# Tuning an antibody against a response regulator receiver protein

The target is a response regulator receiver protein from Geobacteraceae, possibly one domain of a longer chain. Its binding site combines an acidic loop, a hydrophobic patch formed largely by helices, and several arginines.

The target sequence: MARILLIDDDPQVRTVLKGFLQIGGHRVIEAENGRQGQRRLLDEQVDLVITDIVMPESDGFEVIMSSARKDSSLKIIAITGGSPNLTQQTLLTIAQRMPVSKVLAKPVTCEVLLTAVQDALAATAPQQLL

The starting binder, an antibody Fv: VH: QVQLVQSGAEVKKPGSSVKVSCKASGGSFSSSRIHWVRQAPGQGLEWIGRIFPSDGYTNYNQKFKGRATITADKSTSTAYMELSSLRSEDTAVYYCARGESGFDFSFAYWGQGTLVTVSS VL: QIQLTQSPSSLSASVGDRVTITCSASSSVFGVYWYQQKPGKAPKAWIYYTDLLHSGVPSRFSGSGSGTDYTLTISSLQPEDFATYYCQQLFEGQLTFGGGTKVEIK

In silico complex, binder last:
């Protein structure tokens, strides 16, 4: 159905989210950090990026800004659970100002994720929030 | 509390090198990004580069092309910036700075600064 | 590499004045970050993502802008606001500062 780049530094979370996307019939390309994600975008055809915002080896907002500038047709979903020093609400507020189709709060269910993916790919009404 | 403590002031001759240290405490060093910024007397802020301590990845301002080397030692939570082939124009206060964990673009934490004086 | 041009480079204003500082980018960015610096001190993070105030920043400060054009505004200048203000951006691993705007008391 779609080719989805999934960027998350937590291998357990990444495995779960990959499984959800595969249930939706999508092909998943994995990356452990934003730098690997950017290399995947150069090497692969990608319809949608799903990225964690807070990652130790990369900056999810830097990934979002760089990806959107290089390809304005690329759909982006941001995911955040917060960080030790910034609340989830603060991160959601910042992320909603980015060029993304949706912002999702962790934990993400299969239904929430697949609905967000469907809406992003269809370019439908933008505000089907969490 | 994140705290960044830098090494002391240095006086150098043209053509030599300087290595400034920045010891971090009170936060996760591995999940941070350490930036180096300098400020010449009466001048603005100038970014030198950054390091990701987790894997040693760096980015440099093109202006410092081959002269600046930024390193990190995770075991001591210390970042270093070395500037070689010093000139009088390199006289400045050198800062290390970082943002919150996982962020790299709003520096909430700054070292006290290290004055480097290059005189002949 | 994206260049940031601040204007004016300095200004003199009276307590109570409305002060506006501009930051223009050489190509479009998704926001800028503002710092306040007083003489002899390290800069302080002031505004992030164009218009979000850092903790402890007085509400008389605001930010606005999009694309290439950004502003910092002080609605009623106070004695403690005399400082130099810098804008900053980060894009594709390259960070740049504006040249700074020095705000002085008249």
């Amino acid at each position: 159905m779609a080719r989805i780049l999934l960027i998350d530094d937590d291998p357990q979370v990444r495995t779960v989210l990959k499984g959800f996307l595969q249930i939706g019939g999508h092909r998943v390309i994995e990356a452990e950090n934003g730098r690997q994600g950017q290399r995947r975008l150069l090497d692969e055809q990608v319809d949608l990026v799903i990225t964690d915002i807070v990652m130790p080896e990369s900056d999810g907002f830097e990934v979002i800004m760089s990806s959107a500038r290089k390809d304005s047709s690329l759909k982006i979903i941001a995911i955040t659970g917060g960080s030790p020093n910034l609340t989830q609400q603060t991160l959601l507020t910042i992320a909603q100002r980015m060029p993304v189709s949706k912002v999702l709060a962790k934990p993400v269910t299969c239904e929430v994720l697949l609905t967000a993916v469907q809406d992003a790919l269809a370019a439908t009404a933008p505000q089907q929030l969490l | 509390q994140v705290q960044l403590v830098q090494s002391g002031a240095e006086v150098k001759k043209p053509g030599s090198s300087v290595k400034v240290s920045c010891k971090a405490s009170g936060g996760s060093f591995s999940s941070s990004r350490i930036h180096w910024v300098r400020q010449a007397p009466g001048q603005g802020l100038e970014w030198i580069g950054r390091i990701f301590p987790s894997d040693g990845y760096t980015n440099y301002n093109q202006k410092f092309k081959g002269r600046a080397t930024i390193t990190a030692d995770k075991s001591t939570s210390t970042a270093y910036m070395e500037l070689s082939s010093l000139r009088s124009e390199d006289t400045a206060v050198y800062y290390c700075a970082r943002g919150e964990s996982g962020f790299d673009f709003s520096f909430a934490y700054w070292g006290q600064g290290t004055l480097v004086t290059v005189s002949s | 590499q994206i260049q940031l041009t601040q204007s004016p480079s300095s200004l003199s204003a009276s307590v109570g004045d409305r002060v506006t500082i501009t930051c223009s980018a050489s190509s479009s960015v998704f926001g800028v970050y503002w710092y306040q610096q007083k003489p002899g001190k390290a800069p302080k993070a002031w505004i992030y993502y164009t218009d979000l105030l850092h903790s402890g920043v007085p509400s008389r400060f605001s930010g606005s802008g999009s694309g290439t054009d950004y502003t910092l505004t002080i609605s009623s200048l106070q004695p403690e606001d005399f400082a130099t203000y810098y804008c900053q951006q980060l894009f594709e691993g390259q960070l740049t500062f504006g040249g700074g705007t020095k705000v002085e008391i008249k």

On the target, the acidic stretch includes E57, D59 and the helical E62. The hydrophobic patch includes F61, M65, L86, I94, M98 and P99, and the arginines are R35, R69 and R97.

Binder residues are always marked heavy or light, and unmarked residues are the target's. Numbering runs sequentially along each chain. Every structure and binding outcome here is computed rather than measured. Each mutant is compared with the parent sequence, meaning the best design so far.

## 1. Heavy R33I and light F30Y

Heavy R33 hydrogen-bonds to the backbone of M55 and S58, while light F30 rests against M65 and P99. Which way does affinity move with heavy R33I and light F30Y?

Sharply downward, by prediction. The mutant has no reliable pose, so its contacts are unknown. Isoleucine cannot make arginine's side-chain hydrogen bonds, and tyrosine brings a hydroxyl to a greasy surface, so either swap could be responsible.

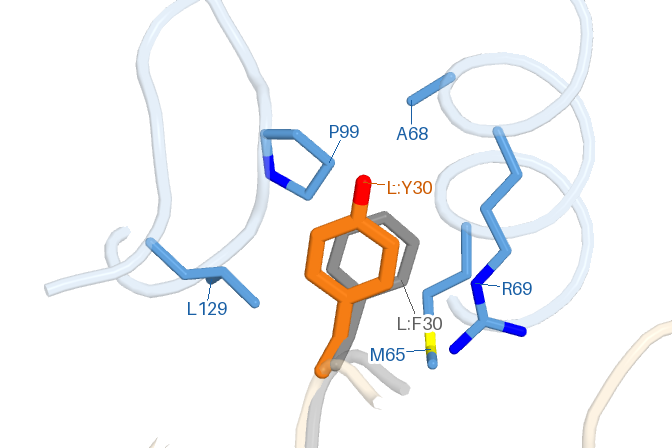
Light F30Y near target M65, A68, R69 and P99, with the old side chain gray, the new one orange and the target's residues blue. Dashes in these pictures mark polar contacts in a single prediction; a bond that most other predictions lack is treated as absent in the text.

## 2. Heavy F103R and light Y49F

Heavy F103 touches F61, L86 and L91, and light Y49 touches F61, I94 and M98. What do heavy F103R and light Y49F do to affinity?

They are predicted to lower it, and no convincing pose emerges. Placing a charge among hydrophobic residues is a plausible cost, though the lost tyrosine hydroxyl may also matter.

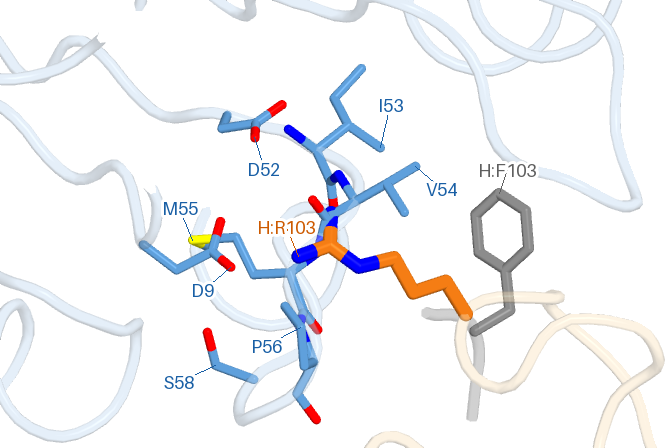
Heavy F103R, with the mutant laid onto the parent's pose, near target V54, M55, P56 and S58.

## 3. Heavy S31K and light G93L

Heavy S31 grazes P56, and the backbone of light G93 hydrogen-bonds to E62. Would a mutant with heavy S31K and light G93L bind better or worse than the parent sequence?

Better, the prediction says, and both swaps carry forward. Heavy K31 lies against E57, while light L93 only brushes E62 and R69. The pose shifts: heavy F52 moves from E57 to R35, heavy F105 reaches E62, light F30 reaches M98, and heavy R33 loses its bonds to M55 and S58. Lysine may suit the acidic loop, but the gain could also come from the wider rearrangement.

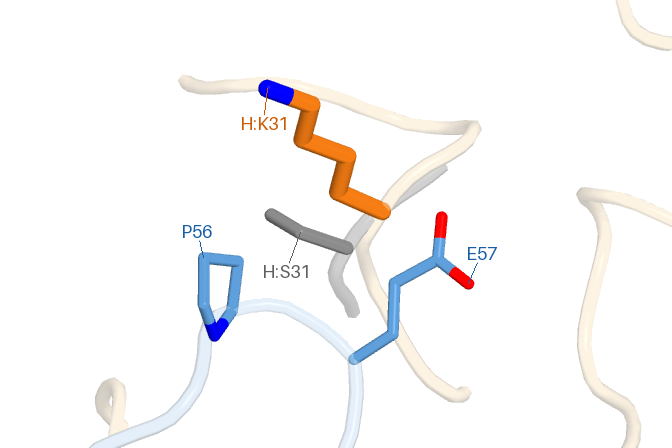
Heavy S31K beside target P56 and E57, with the old binder laid onto the new pose.

## 4. Heavy K31S and light E92D

Heavy K31 contacts E57, and light E92 leans on R69. What do heavy K31S and light E92D do to binding?

They weaken it in the model. Heavy S31 settles against P56, and light D92 scarcely reaches R69. Aspartate keeps the charge but is a carbon shorter, so lost reach at either position may explain the decline.

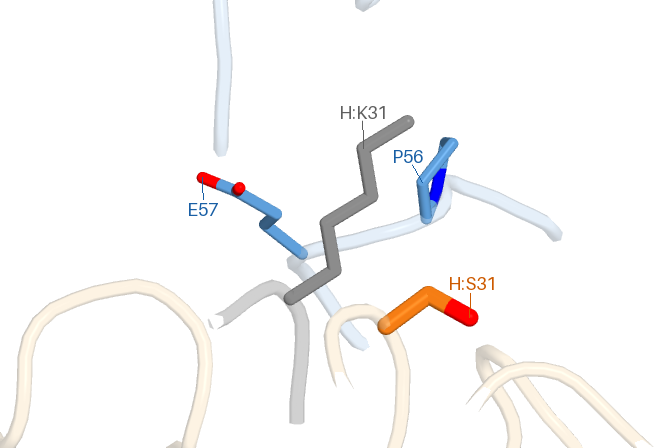
Heavy K31S beside target P56 and E57.

## 5. Heavy F52W and light E92W

Heavy F52 sits against R35, and light E92 against R69. Do heavy F52W and light E92W reduce affinity?

Yes, predicted affinity falls steeply. There is no trustworthy pose to inspect. Two bulky indole rings may be hard to accommodate, and the binder also gives up a negative charge beside an arginine.

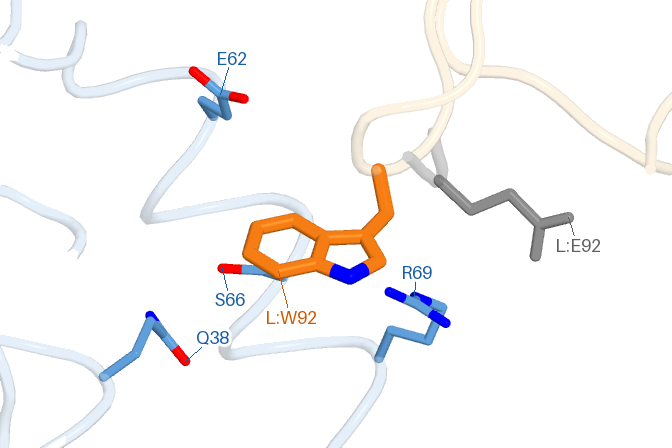
Light E92W near target Q38, E62, S66 and R69.

## 6. Heavy R33Y and light F91Y

Heavy R33 now hydrogen-bonds to the E57 backbone and touches S58. Light F91 contacts M65 and R69, and its backbone bonds to R69. With heavy R33Y and light F91Y, does binding drop?

Yes, computed binding drops a long way. Both hydrogen bonds survive, but heavy Y33 loses S58 and light Y91 loses M65. Neighbours shift too, with heavy K31 leaving E57 and light F30 trading M98 for A68. Disturbed packing, or the loss of a positive charge by the acidic loop, may be the cost.

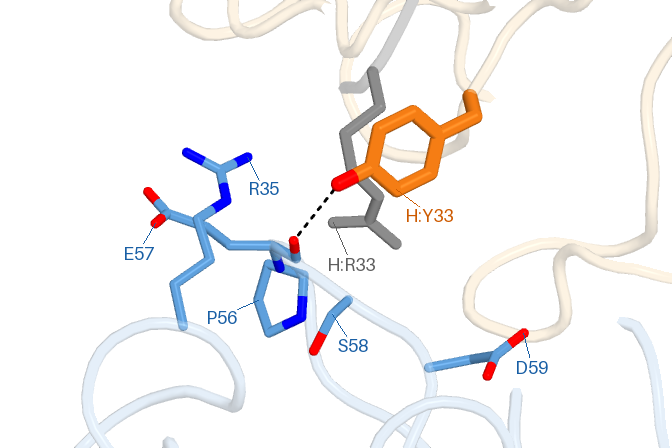
Heavy R33Y among target R35, P56, E57, S58 and D59.

## 7. Heavy F52M and light F91V

The ring of heavy F52 meets R35, and that of light F91 meets M65 and R69. Where does affinity go with heavy F52M and light F91V?

Far downward in the prediction, with no dependable pose. Flat aromatic rings make good partners for arginine, and flexible methionine or small, branched valine may be a poor substitute.

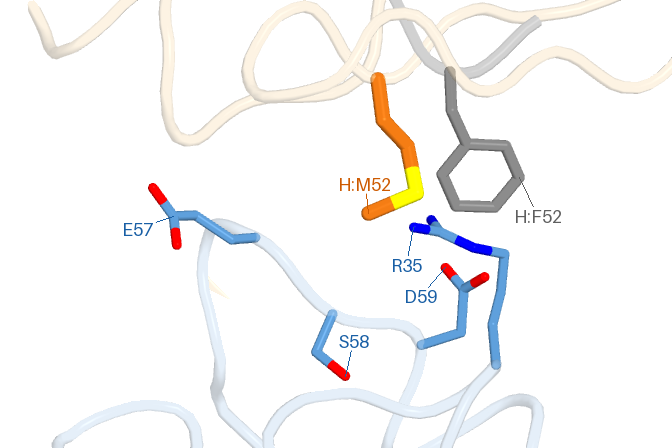
Heavy F52M near target R35, E57, S58 and D59.

## 8. Heavy K31S/F52Y

Heavy K31 lies along E57, and heavy F52 along R35. What does heavy K31S/F52Y do to affinity?

It lowers the expected affinity greatly. Heavy S31 hardly touches P56, while heavy Y52 keeps R35 and adds a hydrogen bond to E62. Heavy R33 gains a salt bridge to D59 but leaves S58. These contacts do not explain so large a fall, although both mutants that remove heavy K31 fare worse, suggesting that the lysine helps this parent.

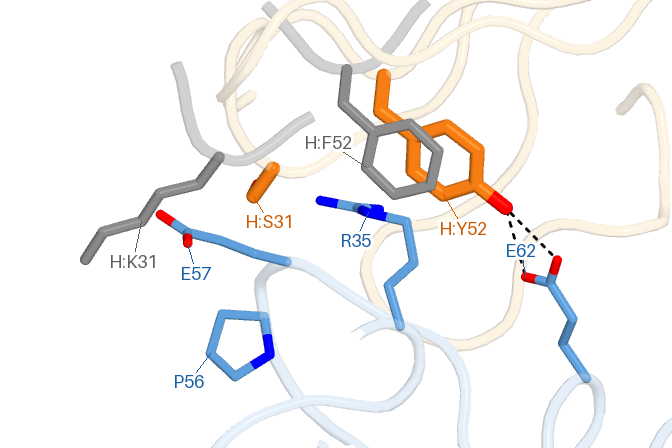
Heavy K31S/F52Y with target R35, P56, E57 and E62.

## 9. Heavy D55Q and light F30L

Heavy D55 forms a salt bridge with R35, and light F30 covers M65, M98 and P99. Would heavy D55Q with light F30L bind better or worse than the parent sequence?

Much worse, by prediction, and the pose is uncertain. Neutral glutamine cannot form the salt bridge, and leucine offers less surface than phenylalanine. Either loss could matter.

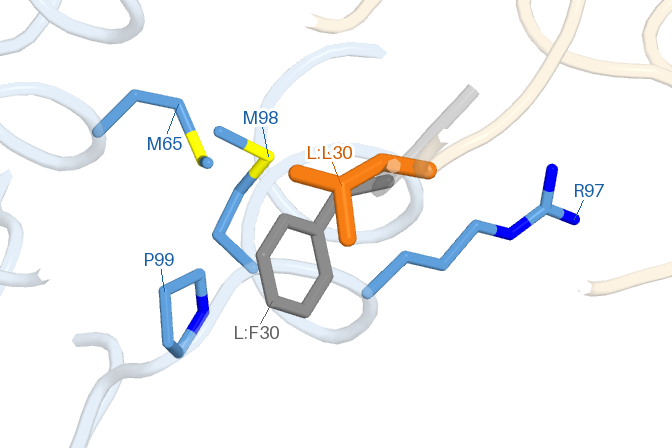
Light F30L near target M65, R97, M98 and P99.

## 10. Heavy R33T/D104S

Heavy R33 bonds to the E57 backbone and touches S58. Heavy D104 rests on D59 and bonds to it through its own backbone, with its negative charge close to E62. What does heavy R33T/D104S do to binding?

It strengthens modelled binding greatly, and both swaps join the parent sequence. Heavy S104 keeps the backbone bond, adds hydrogen bonds to D59 and the E62 backbone, and nestles against F61 and E62. Heavy T33 only skims E57. Nearby, heavy S54 bonds to E57 and heavy S101 to the M55 backbone, while heavy K31 leaves E57.

Replacing a repelled carboxylate with a small hydroxyl probably helps, although the shorter side chain at heavy 33 may also let the loops settle.

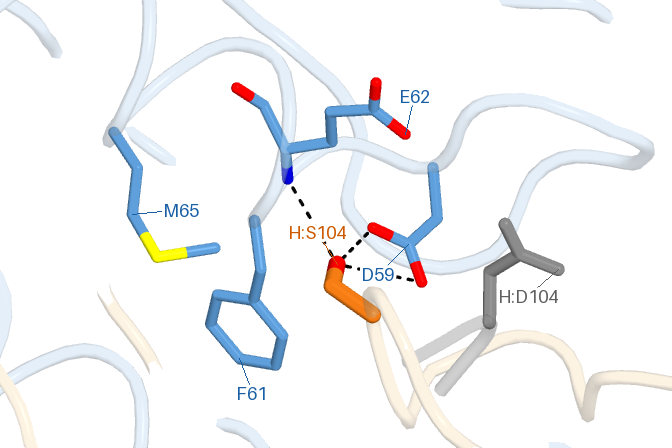
Heavy D104S among target D59, F61, E62 and M65.

## 11. Heavy F52Y/F103L

Heavy F52 now touches both R35 and E57, and heavy F103 rests on L86. Does heavy F52Y/F103L reduce affinity?

No, predicted affinity seems steady, and the parent sequence stays. Heavy L103 still meets L86. Heavy Y52 adds contact with S58 and a hydrogen bond to E62, but heavy R50 loses its salt bridge to that same glutamate. The gains and losses may cancel.

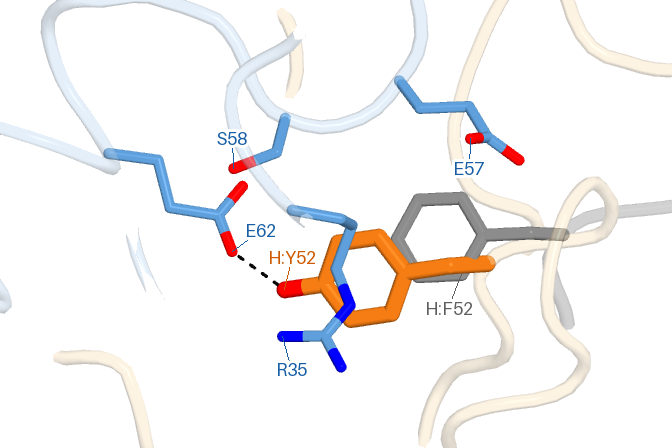
Heavy F52Y with target R35, E57, S58 and E62.

## 12. Heavy Y57D/F103L

Heavy Y57 lies against R35, and heavy F103 against L86. Judge heavy Y57D/F103L: does binding drop?

No, it climbs in the prediction, and both swaps are kept. Heavy D57 forms a salt bridge with R35, which also gains a hydrogen bond from heavy S54. Heavy L103 retains L86 and bonds to D59 through its backbone. The added charge pairing is a likely contributor, but neither swap is tested alone.

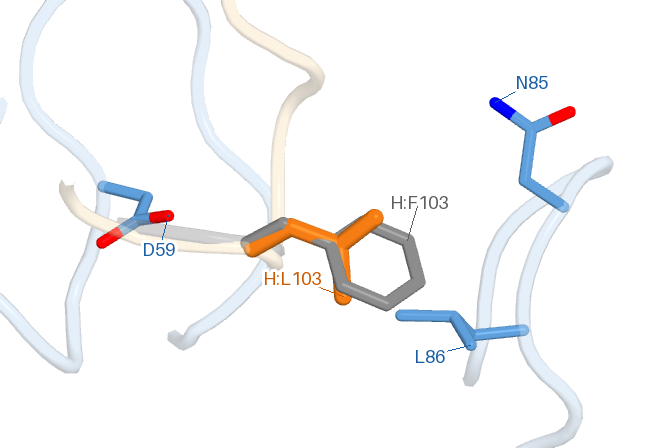
Heavy F103L near target D59, N85 and L86.

## 13. Light L52T/F91I

Light L52 touches I94, and light F91 lies against R69. Which direction does affinity take with light L52T/F91I?

Steeply downward, as computed. Light T52 contacts T90 instead of I94, while light I91 still meets R69. Heavy S54, S101 and G102 lose hydrogen bonds to R35, M55 and D59 respectively, though new bonds form to the E57 backbone. The smaller, branched side chains may pack less well and unsettle the heavy chain's fit.

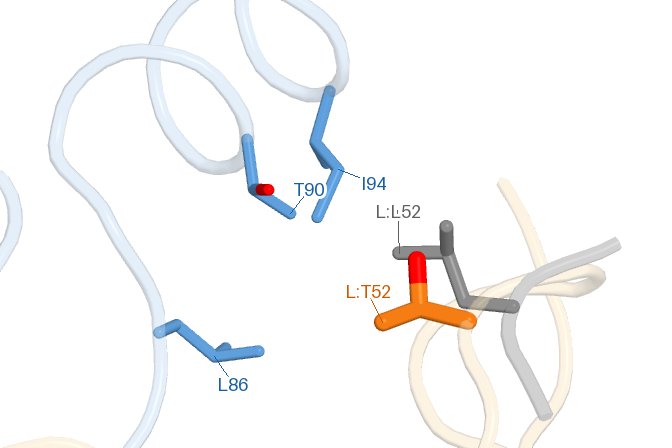
Light L52T near target L86, T90 and I94.

## 14. Heavy F52Y/E100L

Heavy F52 contacts R35 and E57, and heavy E100 hydrogen-bonds to N85. What does heavy F52Y/E100L do to affinity?

It is predicted to lower it. Heavy Y52 again bonds to E62. Heavy L100 touches N85 and L86 but cannot make glutamate's hydrogen bond, and heavy S101, G102 and S104 lose bonds to M55, D59 and E62 respectively. Disruption of this loop's polar network may outweigh the new contacts.

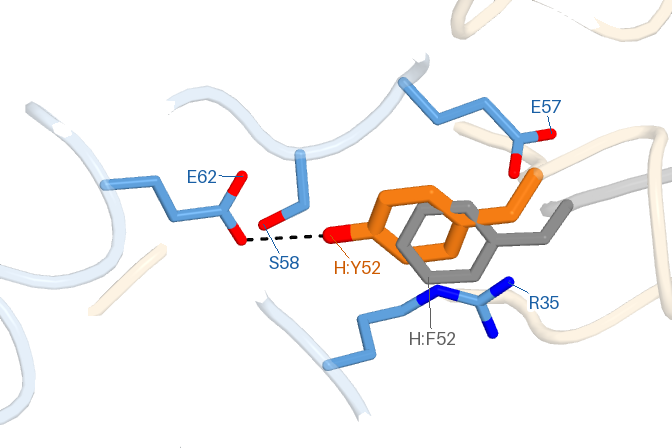
Heavy F52Y beside target R35, E57, S58 and E62.

## What this target wants

The best design comes from mutant 12 and is predicted to bind far better than the start. It carries heavy S31K/R33T/Y57D/F103L/D104S and light G93L.

Its sequence: VH: QVQLVQSGAEVKKPGSSVKVSCKASGGSFSKSTIHWVRQAPGQGLEWIGRIFPSDGDTNYNQKFKGRATITADKSTSTAYMELSSLRSEDTAVYYCARGESGLSFSFAYWGQGTLVTVSS VL: QIQLTQSPSSLSASVGDRVTITCSASSSVFGVYWYQQKPGKAPKAWIYYTDLLHSGVPSRFSGSGSGTDYTLTISSLQPEDFATYYCQQLFELQLTFGGGTKVEIK

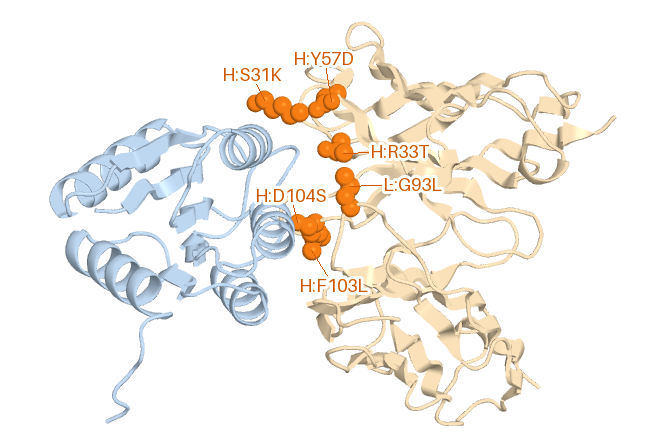
The whole final complex, with the target pale blue, the binder pale orange and the side chains that differ from the start as orange spheres.

Because the swaps come in pairs, preferences at single positions are inferences. Along the acidic stretch, the predictions favor small hydrogen-bonding side chains: serine at heavy 54, 101 and 104, together with threonine at heavy 33. Heavy R50 pairs with E62, and heavy E100 bonds to N85. Around R35, they favor aspartates at heavy 55 and 57 beside a phenylalanine at heavy 52.

On the hydrophobic patch, the favored design keeps light F30, Y49, L52 and L90 and heavy F105, with leucine or phenylalanine at heavy 103 able to cover L86. Light D51 pairs with R97, while aromatic light F91 and acidic light E92 hold R69.

The predictions argue against an acid at heavy 104, a positive charge at heavy 103, and removing the acids that face the target's arginines. They also favor leaving the phenylalanines at heavy 52, light 30 and light 91 alone, since no mutant replacing one improves on its parent, even when it adds a hydrogen bond.